# Fitting a Helical Minibinder to a Head Decoration Protein

A lone aspartate stands out on an otherwise largely uncharged patch of strands and loops in a head decoration protein from Alphaproteobacteria. This patch is the target of a 74-residue, three-helix minibinder.

Target sequence: MADRFETQIDSLTQPAREVFAITPHATNEIDPLPKAIYVGTGGNITLRAAGSNADVVLKNVASGQILDIRARYIRASGTTAADIVGLA

Starting binder: SNYSRRELLDAAEEAARRNAEEMSLEEVRERRAENAARFDKDIAAAESPEMREFLRENRERNIRVHDETIARKQ

Computed backbone of the complex, before any changes:
Amino acid sequence: MADRFETQIDSLTQPAREVFAITPHATNEIDPLPKAIYVGTGGNITLRAAGSNADVVLKNVASGQILDIRARYIRASGTTAADIVGLA
Amino acid sequence: SNYSRRELLDAAEEAARRNAEEMSLEEVRERRAENAARFDKDIAAAESPEMREFLRENRERNIRVHDETIARKQ
């Protein structure tokens, strides 16, 4: 499993990737807009996806998860998950 | 997603370091305890030995970041 997973992730034909820390905030948009987020330490995440006009709460997200969500906001209030990383 | 384990671990560690820099000493201590407990829960629930190993590495790095930050702020 590890070798197959690592091979898919590390393919030489994949484009360059941008990986950056996200600080949850009440009003700041996440820039650049990520195509996914990585959750370092699990918990709840209050976010608004690009193209959505409302926040949603993702409850009890496990540590180490990658969520394929183009998050425009990750709100400080209502987010108990930590060390969230944008993947662009 | 096509990201290596190393990249995810490094990015999560950087995120933890940035977050802890902005906290008071008391907040860093509380966050350290909370994070350690959450990792323990998620390690126990992990579906594969590979995921457990990955989470143990995350946990170790997270604790180290917080301990280093505590030392700097004391």
């Amino acid at each position: 499993m590890a070798d197959r997973f690592e091979t898919q992730i590390d393919s030489l034909t994949q484009p360059a990737r941008e990986v950056f820390a996200i600080t949850p905030h009440a009003t700041n948009e996440i820039d650049p807009l990520p195509k996914a987020i990585y959750v370092g330490t699990g918990g709840n995440i209050t976010l608004r996806a690009a193209g959505s006009n409302a926040d949603v709460v993702l409850k009890n997200v496990a540590s180490g998860q990658i969520l394929d969500i183009r998050a425009r906001y990750i709100r400080a209030s209502g987010t108990t998950a930590a060390d969230i990383v944008g993947l662009a | 997603s096509n990201y290596s384990r190393r990249e995810l671990l490094d990015a999560a560690e950087e995120a933890a370091r940035r977050n802890a820099e902005e906290m008071s000493l008391e907040e860093v201590r509380e966050r350290r305890a909370e994070n350690a407990a959450r990792f323990d829960k998620d390690i126990a629930a992990a579906e594969s030995p590979e995921m457990r190993e990955f989470l143990r590495e995350n946990r170790e790095r997270n604790i180290r970041v917080h301990d280093e930050t505590i030392a700097r702020k004391q």

Every statement about binding rests on a prediction, and the structures too are computed rather than measured. Each round makes substitutions in the baseline, the best binder so far.

## Round 1: Arg38Tyr/Asn62Lys

Binder Arg38, on helix 2, rests against target Thr41 and Gly42 and hydrogen-bonds to Asn60 and the Val61 backbone. Binder Asn62, on helix 3, hydrogen-bonds to target Asp83.

The pair is predicted to impair binding severely. No reliable complex emerges, so neither substitution can be singled out.

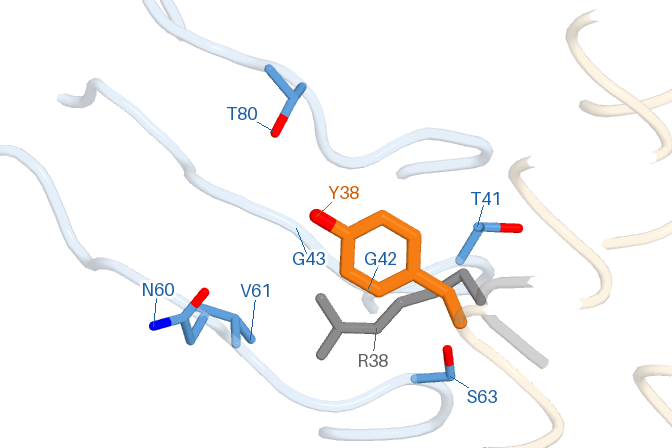
Arg38Tyr near target Thr41, Gly42, Asn60 and Val61, with the old side chain gray, the new one orange and target residues blue. Here and below, any dashes link polar atoms that lie close in one sampled model; the discussion ignores those that don't recur across predictions.

## Round 2: Ser1Asn/Tyr3Ile

In the binder's opening loop, Ser1 only grazes the target, while Tyr3 lies against target Arg17 and Leu87 and hydrogen-bonds to the Ala88 backbone.

Expected affinity is essentially unchanged, and the baseline stays. Ile3 finds target Ala16 and Val19, perhaps offsetting the lost tyrosine contacts and a broken salt bridge between binder Glu7 and target Arg17.

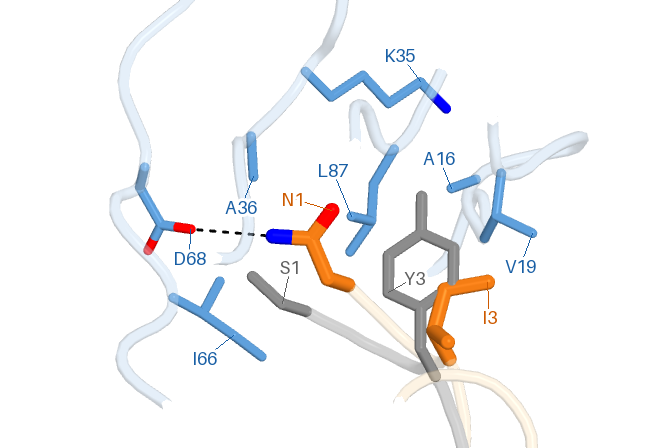
Ser1Asn/Tyr3Ile with target Ala16, Val19, Ala36 and Leu87.

## Round 3: Ala16Arg/Asn35Asp

Binder Ala16, on helix 1, hydrogen-bonds through its backbone to target Asp83. On helix 2, Asn35 contacts target Thr41.

The variant greatly outperforms the baseline in silico and replaces it. Arg16 keeps the backbone bond and adds packing and a salt bridge with Asp83. This probably outweighs the like charge that Asp35 brings nearby and the loss of binder Asn62's hydrogen bond, although neither substitution is tested alone.

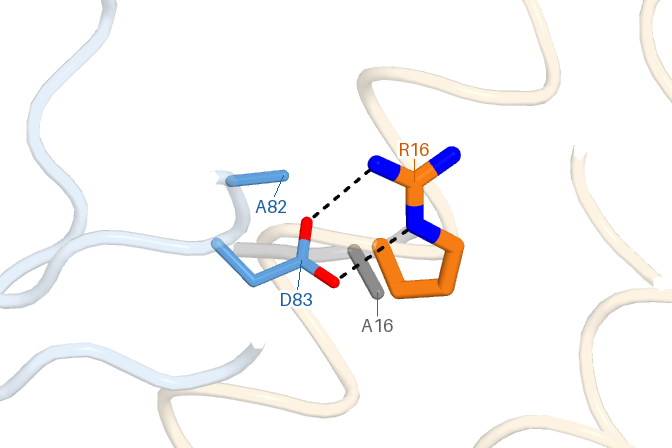
Ala16Arg beside target Ala82 and Asp83.

## Round 4: Asn19Ser/Glu22Ala

On binder helix 1, Asn19 hydrogen-bonds to target Asp83, and Glu22 has no lasting target contact.

These substitutions are expected to enhance affinity and are carried forward. Ser19 hardly reaches Asp83, and binder Asp35 leaves target Thr41, so the contacts do not explain the gain.

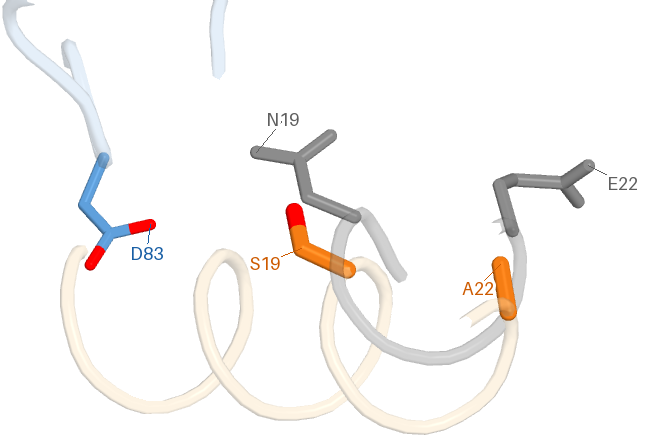
Asn19Ser/Glu22Ala with target Asp83.

## Round 5: Arg16Ala/Ser19Gln/Asp35His/Asn62Asp

These binder positions surround target Asp83: Arg16 forms the salt bridge, Asp35 sits close, and Ser19 and Asn62 brush it.

Predicted binding holds level, and the baseline stands. The salt bridge disappears and Asp62 puts a like charge near Asp83. In possible compensation, His35 meets target Thr41, and binder Leu8 and Ala11 gain hydrophobic contacts.

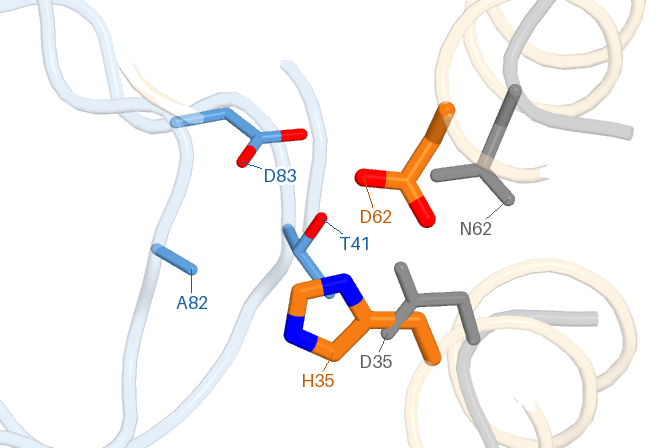
Asp35His/Asn62Asp near target Thr41, Ala82 and Asp83.

## Round 6: Tyr3Met/Arg16Thr/Arg38His/Ala71Glu

Binder Tyr3 touches target Leu87, Arg16 pairs with target Asp83, and Arg38 spans the target's Gly42 and Asn60 loops. Ala71, on helix 3, has no steady partner.

A far weaker binder is expected, with no dependable docking. Disturbing several contact points together may be responsible.

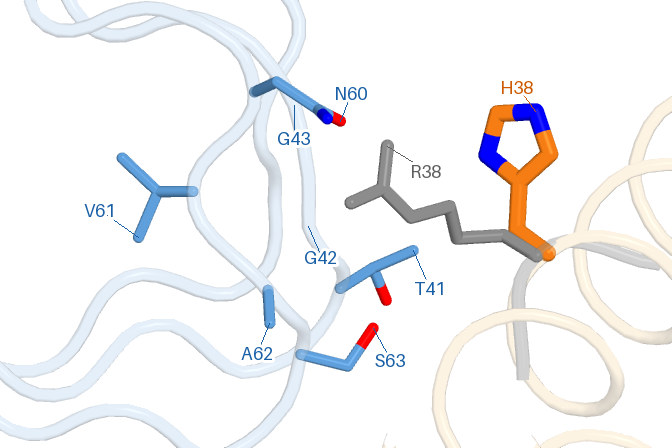
Arg38His, overlaid on the baseline pose, near target Thr41, Gly42, Asn60 and Val61.

## Round 7: Asn2Asp/Met51Gln

Binder Asn2 skims target Arg17, and Met51, on helix 3, skims target Gly64.

This variant underperforms in silico. Asp2 gains packing against Arg17 and a backbone-to-backbone hydrogen bond with target Ala16, and helix 1 adds contacts, leaving the decline unexplained.

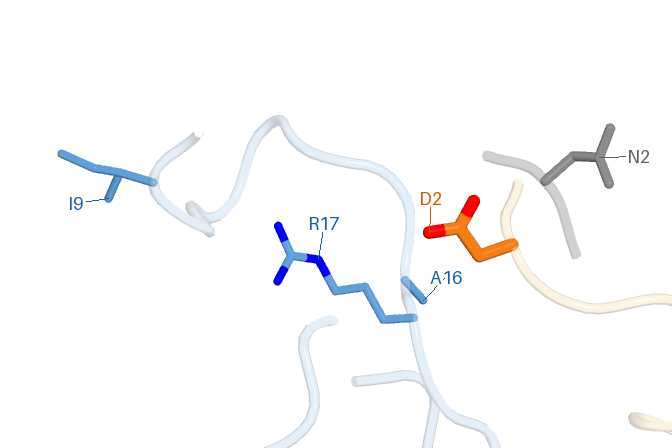
Asn2Asp with target Ile9, Ala16 and Arg17.

## Round 8: Tyr3Met/Arg16Lys

The binder's Tyr3 leans on target Leu87, while its Arg16 makes the salt bridge to target Asp83.

The changes are expected to reduce affinity. Lys16 preserves the bridge, but Met3 finds no stable contact, unlike isoleucine in round 2. Lost packing at position 3 is therefore the likelier cause.

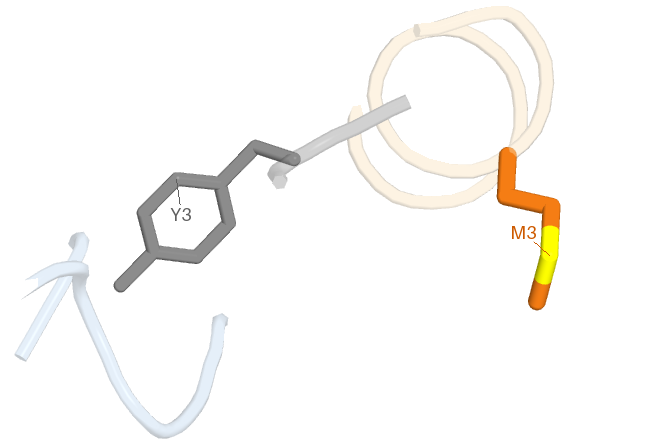
Tyr3Met, with the old binder overlaid on the new pose.

## Round 9: Phe39Leu/Phe54Met

Binder Phe39, on helix 2, contacts target Ser63. Phe54, on helix 3, lies against target Tyr38.

The pair is predicted to improve binding and enters the baseline. Leu39 packs against target Thr41, Met54 only brushes Tyr38, and binder Asn58 loses its hydrogen bond to that tyrosine. Helix 1 gains contacts with target Phe20, Ala21 and Asp83, suggesting that smaller side chains let the bundle settle more favorably.

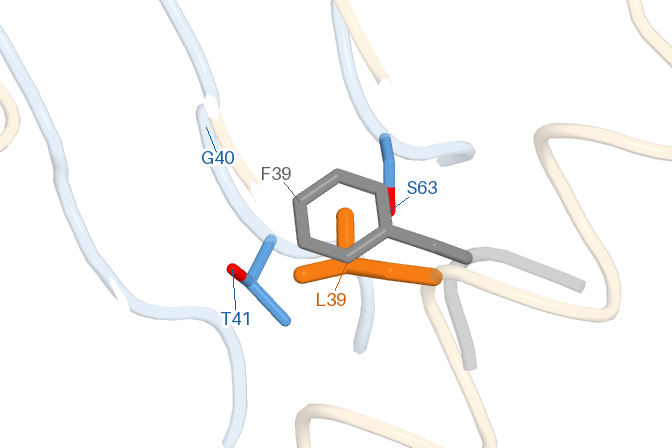
Phe39Leu among target Gly40, Thr41 and Ser63.

## Round 10: Arg31Ile/Asn58Tyr

Both binder residues now hydrogen-bond to the target backbone: Arg31, on helix 2, at Thr80, and Asn58, on helix 3, at Gly40.

In silico the variant underperforms badly and yields no trustworthy pose. Isoleucine's side chain cannot hydrogen-bond, and tyrosine may be too large here, but their effects cannot be separated.

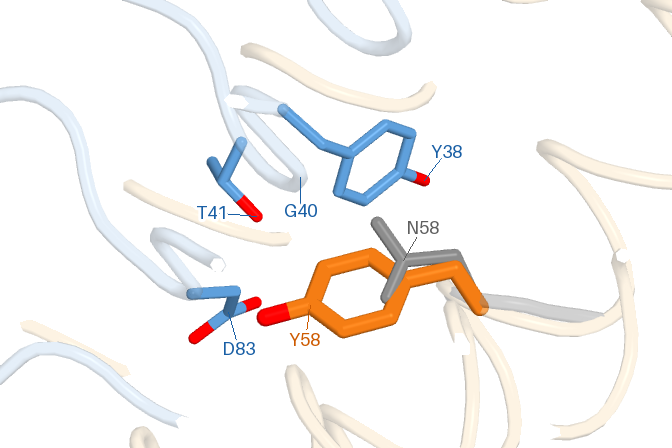
Asn58Tyr, overlaid on the baseline pose, near target Tyr38, Gly40, Thr41 and Asp83.

## Round 11: Arg31Lys/Asp42Ser

Binder Arg31 bonds to the target's Thr80 backbone. Asp42, also on helix 2, hydrogen-bonds to both the backbone and side chain of target Ser63.

The substitutions are expected to reduce affinity sharply. The binder shifts, with Lys31 pairing with target Glu18 and Ser42 lying loosely by target Phe20 and Ala21. Short, neutral serine plausibly cannot reproduce the carboxylate's hold on Ser63.

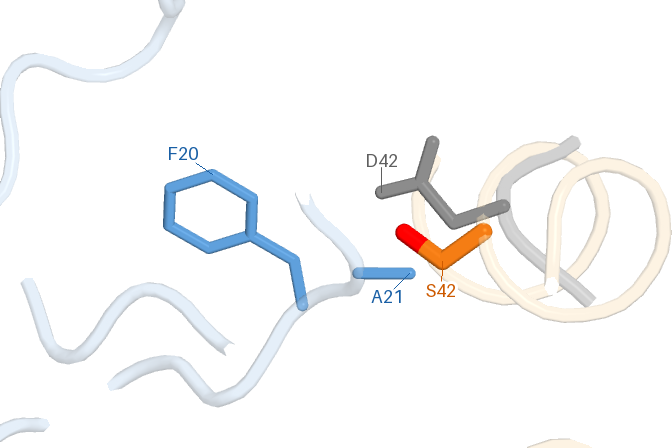
Asp42Ser near target Phe20 and Ala21, with the old binder overlaid on the new pose.

## Round 12: Asp35Gln/Arg38Trp

In this baseline, binder Asp35 touches target Thr41 near Asp83, and binder Arg38 retains its packing and its bonds to target Asn60 and Val61.

The variant performs comparably in silico and is not adopted. Gln35 keeps the Thr41 contact, while Trp38 covers target Gly42 and Gly43. Ring packing and relief of charge repulsion may balance the missing hydrogen bonds.

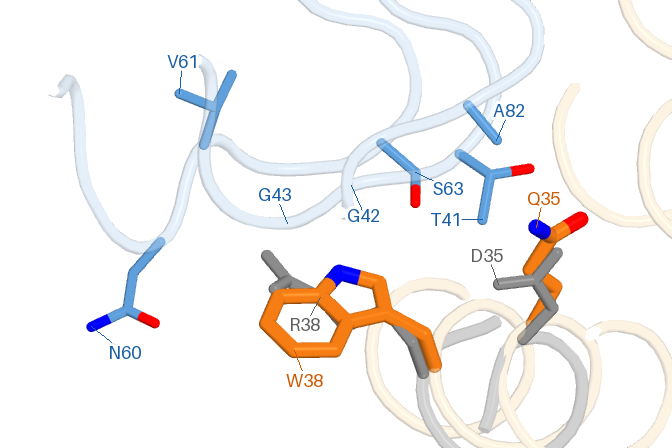
Asp35Gln/Arg38Trp with target Thr41, Gly42, Gly43 and Asn60.

## Round 13: Arg16Glu/Arg18Ala/Arg38His/Leu39Met

On binder helix 1, Arg16 pairs with target Asp83 and Arg18 grazes target Ala21 and Thr23. Binder Arg38 and Leu39 both contact target Thr41.

Together the changes are predicted to impair binding greatly, and placement becomes uncertain. Repulsion between Glu16 and Asp83 is one plausible contributor.

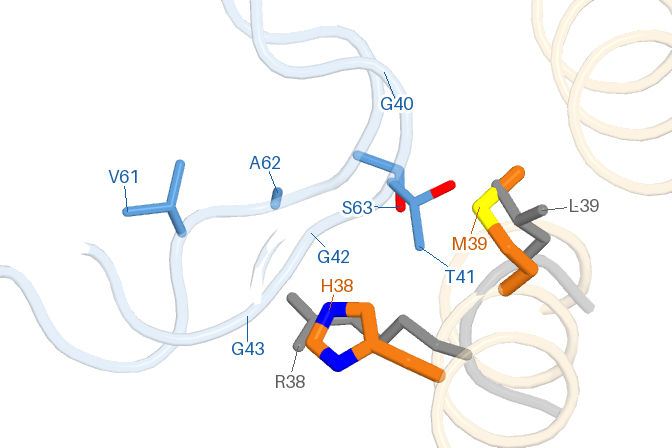
Arg38His/Leu39Met near target Thr41, Gly42, Val61 and Ser63.

## Round 14: Asn2Gln/Arg31Met/Leu39His/Leu55Tyr

Binder Asn2 sits loosely by target Arg17. Binder Arg31, Leu39 and Leu55, the last on helix 3, engage target Thr80, Thr41 and Ser63 respectively.

This design is expected to be a much weaker binder. With no credible complex to inspect, crowding by rings in place of leucines remains a conjecture.

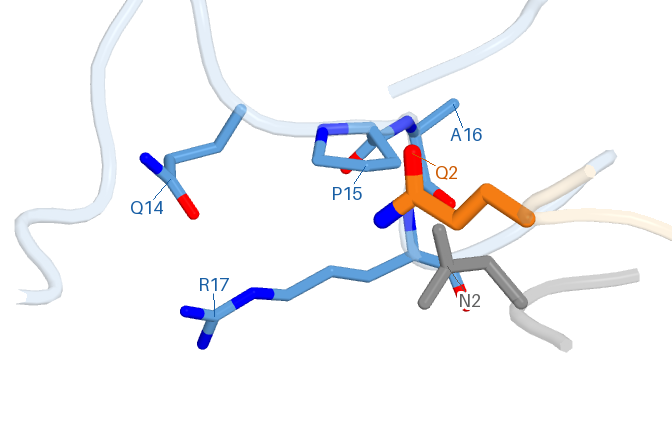
Asn2Gln, overlaid on the baseline pose, near target Pro15, Ala16 and Arg17.

## Round 15: Arg16Lys/Arg31Asp/Asn58His/Asn62Gln

Binder Arg16 and Asn62 both engage target Asp83 in this baseline. Binder Arg31 and Asn58 bond to the target backbone at Thr80 and Gly40.

The combination outperforms the baseline in silico and succeeds it. Lys16 keeps the salt bridge, Gln62 rests against Asp83, and Asp31 has no steady contact. His58 retains the Gly40 bond and adds packing and hydrogen bonds, the latter to target Thr41 and Asp83. Its compact ring, able to donate and accept hydrogen bonds, may underlie the gain, though no variant isolates it.

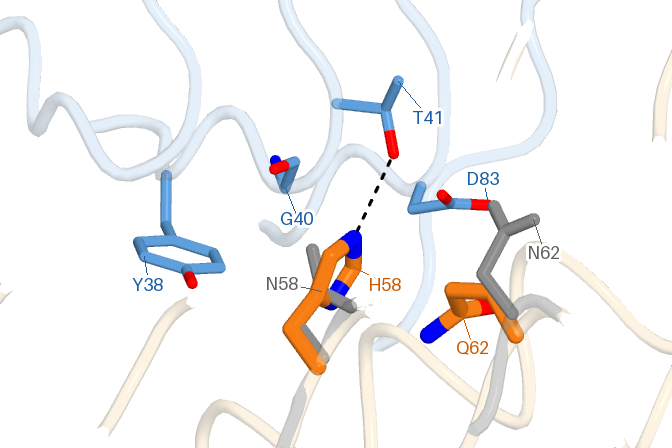
Asn58His/Asn62Gln with target Tyr38, Gly40, Thr41 and Asp83.

## Round 16: Arg38Gln/Met51Gln

Binder Arg38 touches target Gly42 and bonds to Asn60 and Val61, while binder Met51 just reaches target Gly64.

No appreciable change in affinity is expected, so the baseline remains. Gln38 lies against target Thr41 and Gly42 without those bonds, again suggesting that they are replaceable.

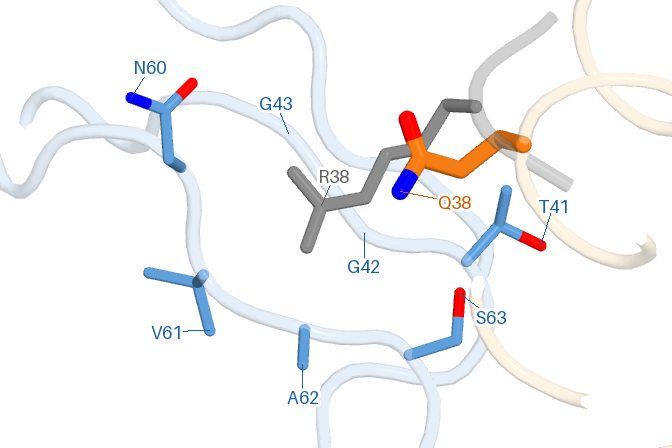
Arg38Gln beside target Thr41, Gly42, Asn60 and Val61.

## Round 17: Ala12Ser/Asp42Glu

Binder Ala12, on helix 1, lightly touches target Tyr38, Asp83 and Val85. Binder Asp42 holds target Ser63.

The pair is predicted to impair binding severely. The binder moves, and neither new residue keeps a steady contact. Glutamate preserves the charge but is longer, so this result and round 11 suggest that Ser63 needs a precisely placed carboxylate, although Ser12 may contribute.

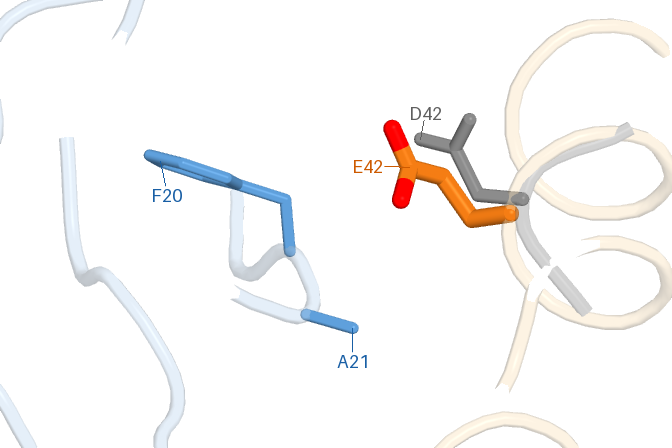
Asp42Glu near target Phe20 and Ala21, with the old binder overlaid on the new pose.

## What the target wants from a binder

The best design comes from round 15 and builds on rounds 3, 4 and 9. It far outperforms the starting binder in silico, with a confidently predicted interface.

Final binder: SNYSRRELLDAAEEAKRRSAEAMSLEEVREDRAEDAARLDKDIAAAESPEMREMLREHRERQIRVHDETIARKQ

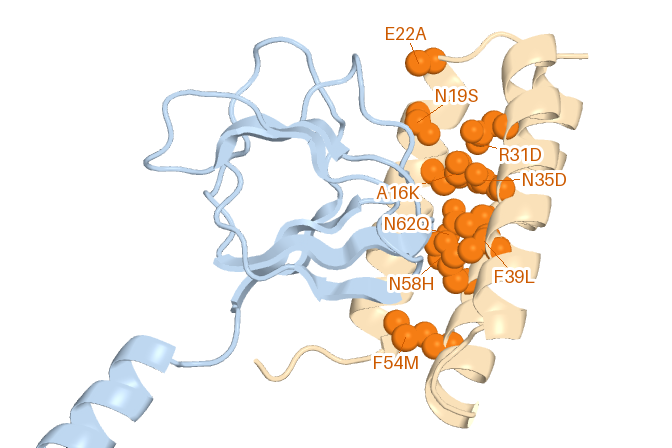
The final complex, with the target pale blue, the binder pale orange and side chains that differ from the start as orange spheres.

The predictions favor two polar anchors, both inferred from grouped substitutions. Around target Asp83, they favor lysine or arginine at binder position 16, with histidine at 58 and glutamine at 62. At target Ser63, they favor aspartate at binder position 42.

Hydrophobic packing supports these anchors in the model. Binder Tyr3 covers target Val19 and Leu87, the binder's small Ala11 and Ala15 fit against the strands, and its Leu8 and Met54 meet target Tyr38. Leucines at binder positions 39 and 55 suit target Thr41 and Ser63. Binder position 38 is more permissive, accepting arginine, tryptophan or glutamine against target Gly42.

The predictions argue against shortening or lengthening binder Asp42 and against leaving position 3 without a contact. Glutamate at 16, tyrosine at 55 or 58, and histidine or tyrosine at 38 also warrant caution, since each appears only in combinations expected to bind far more weakly.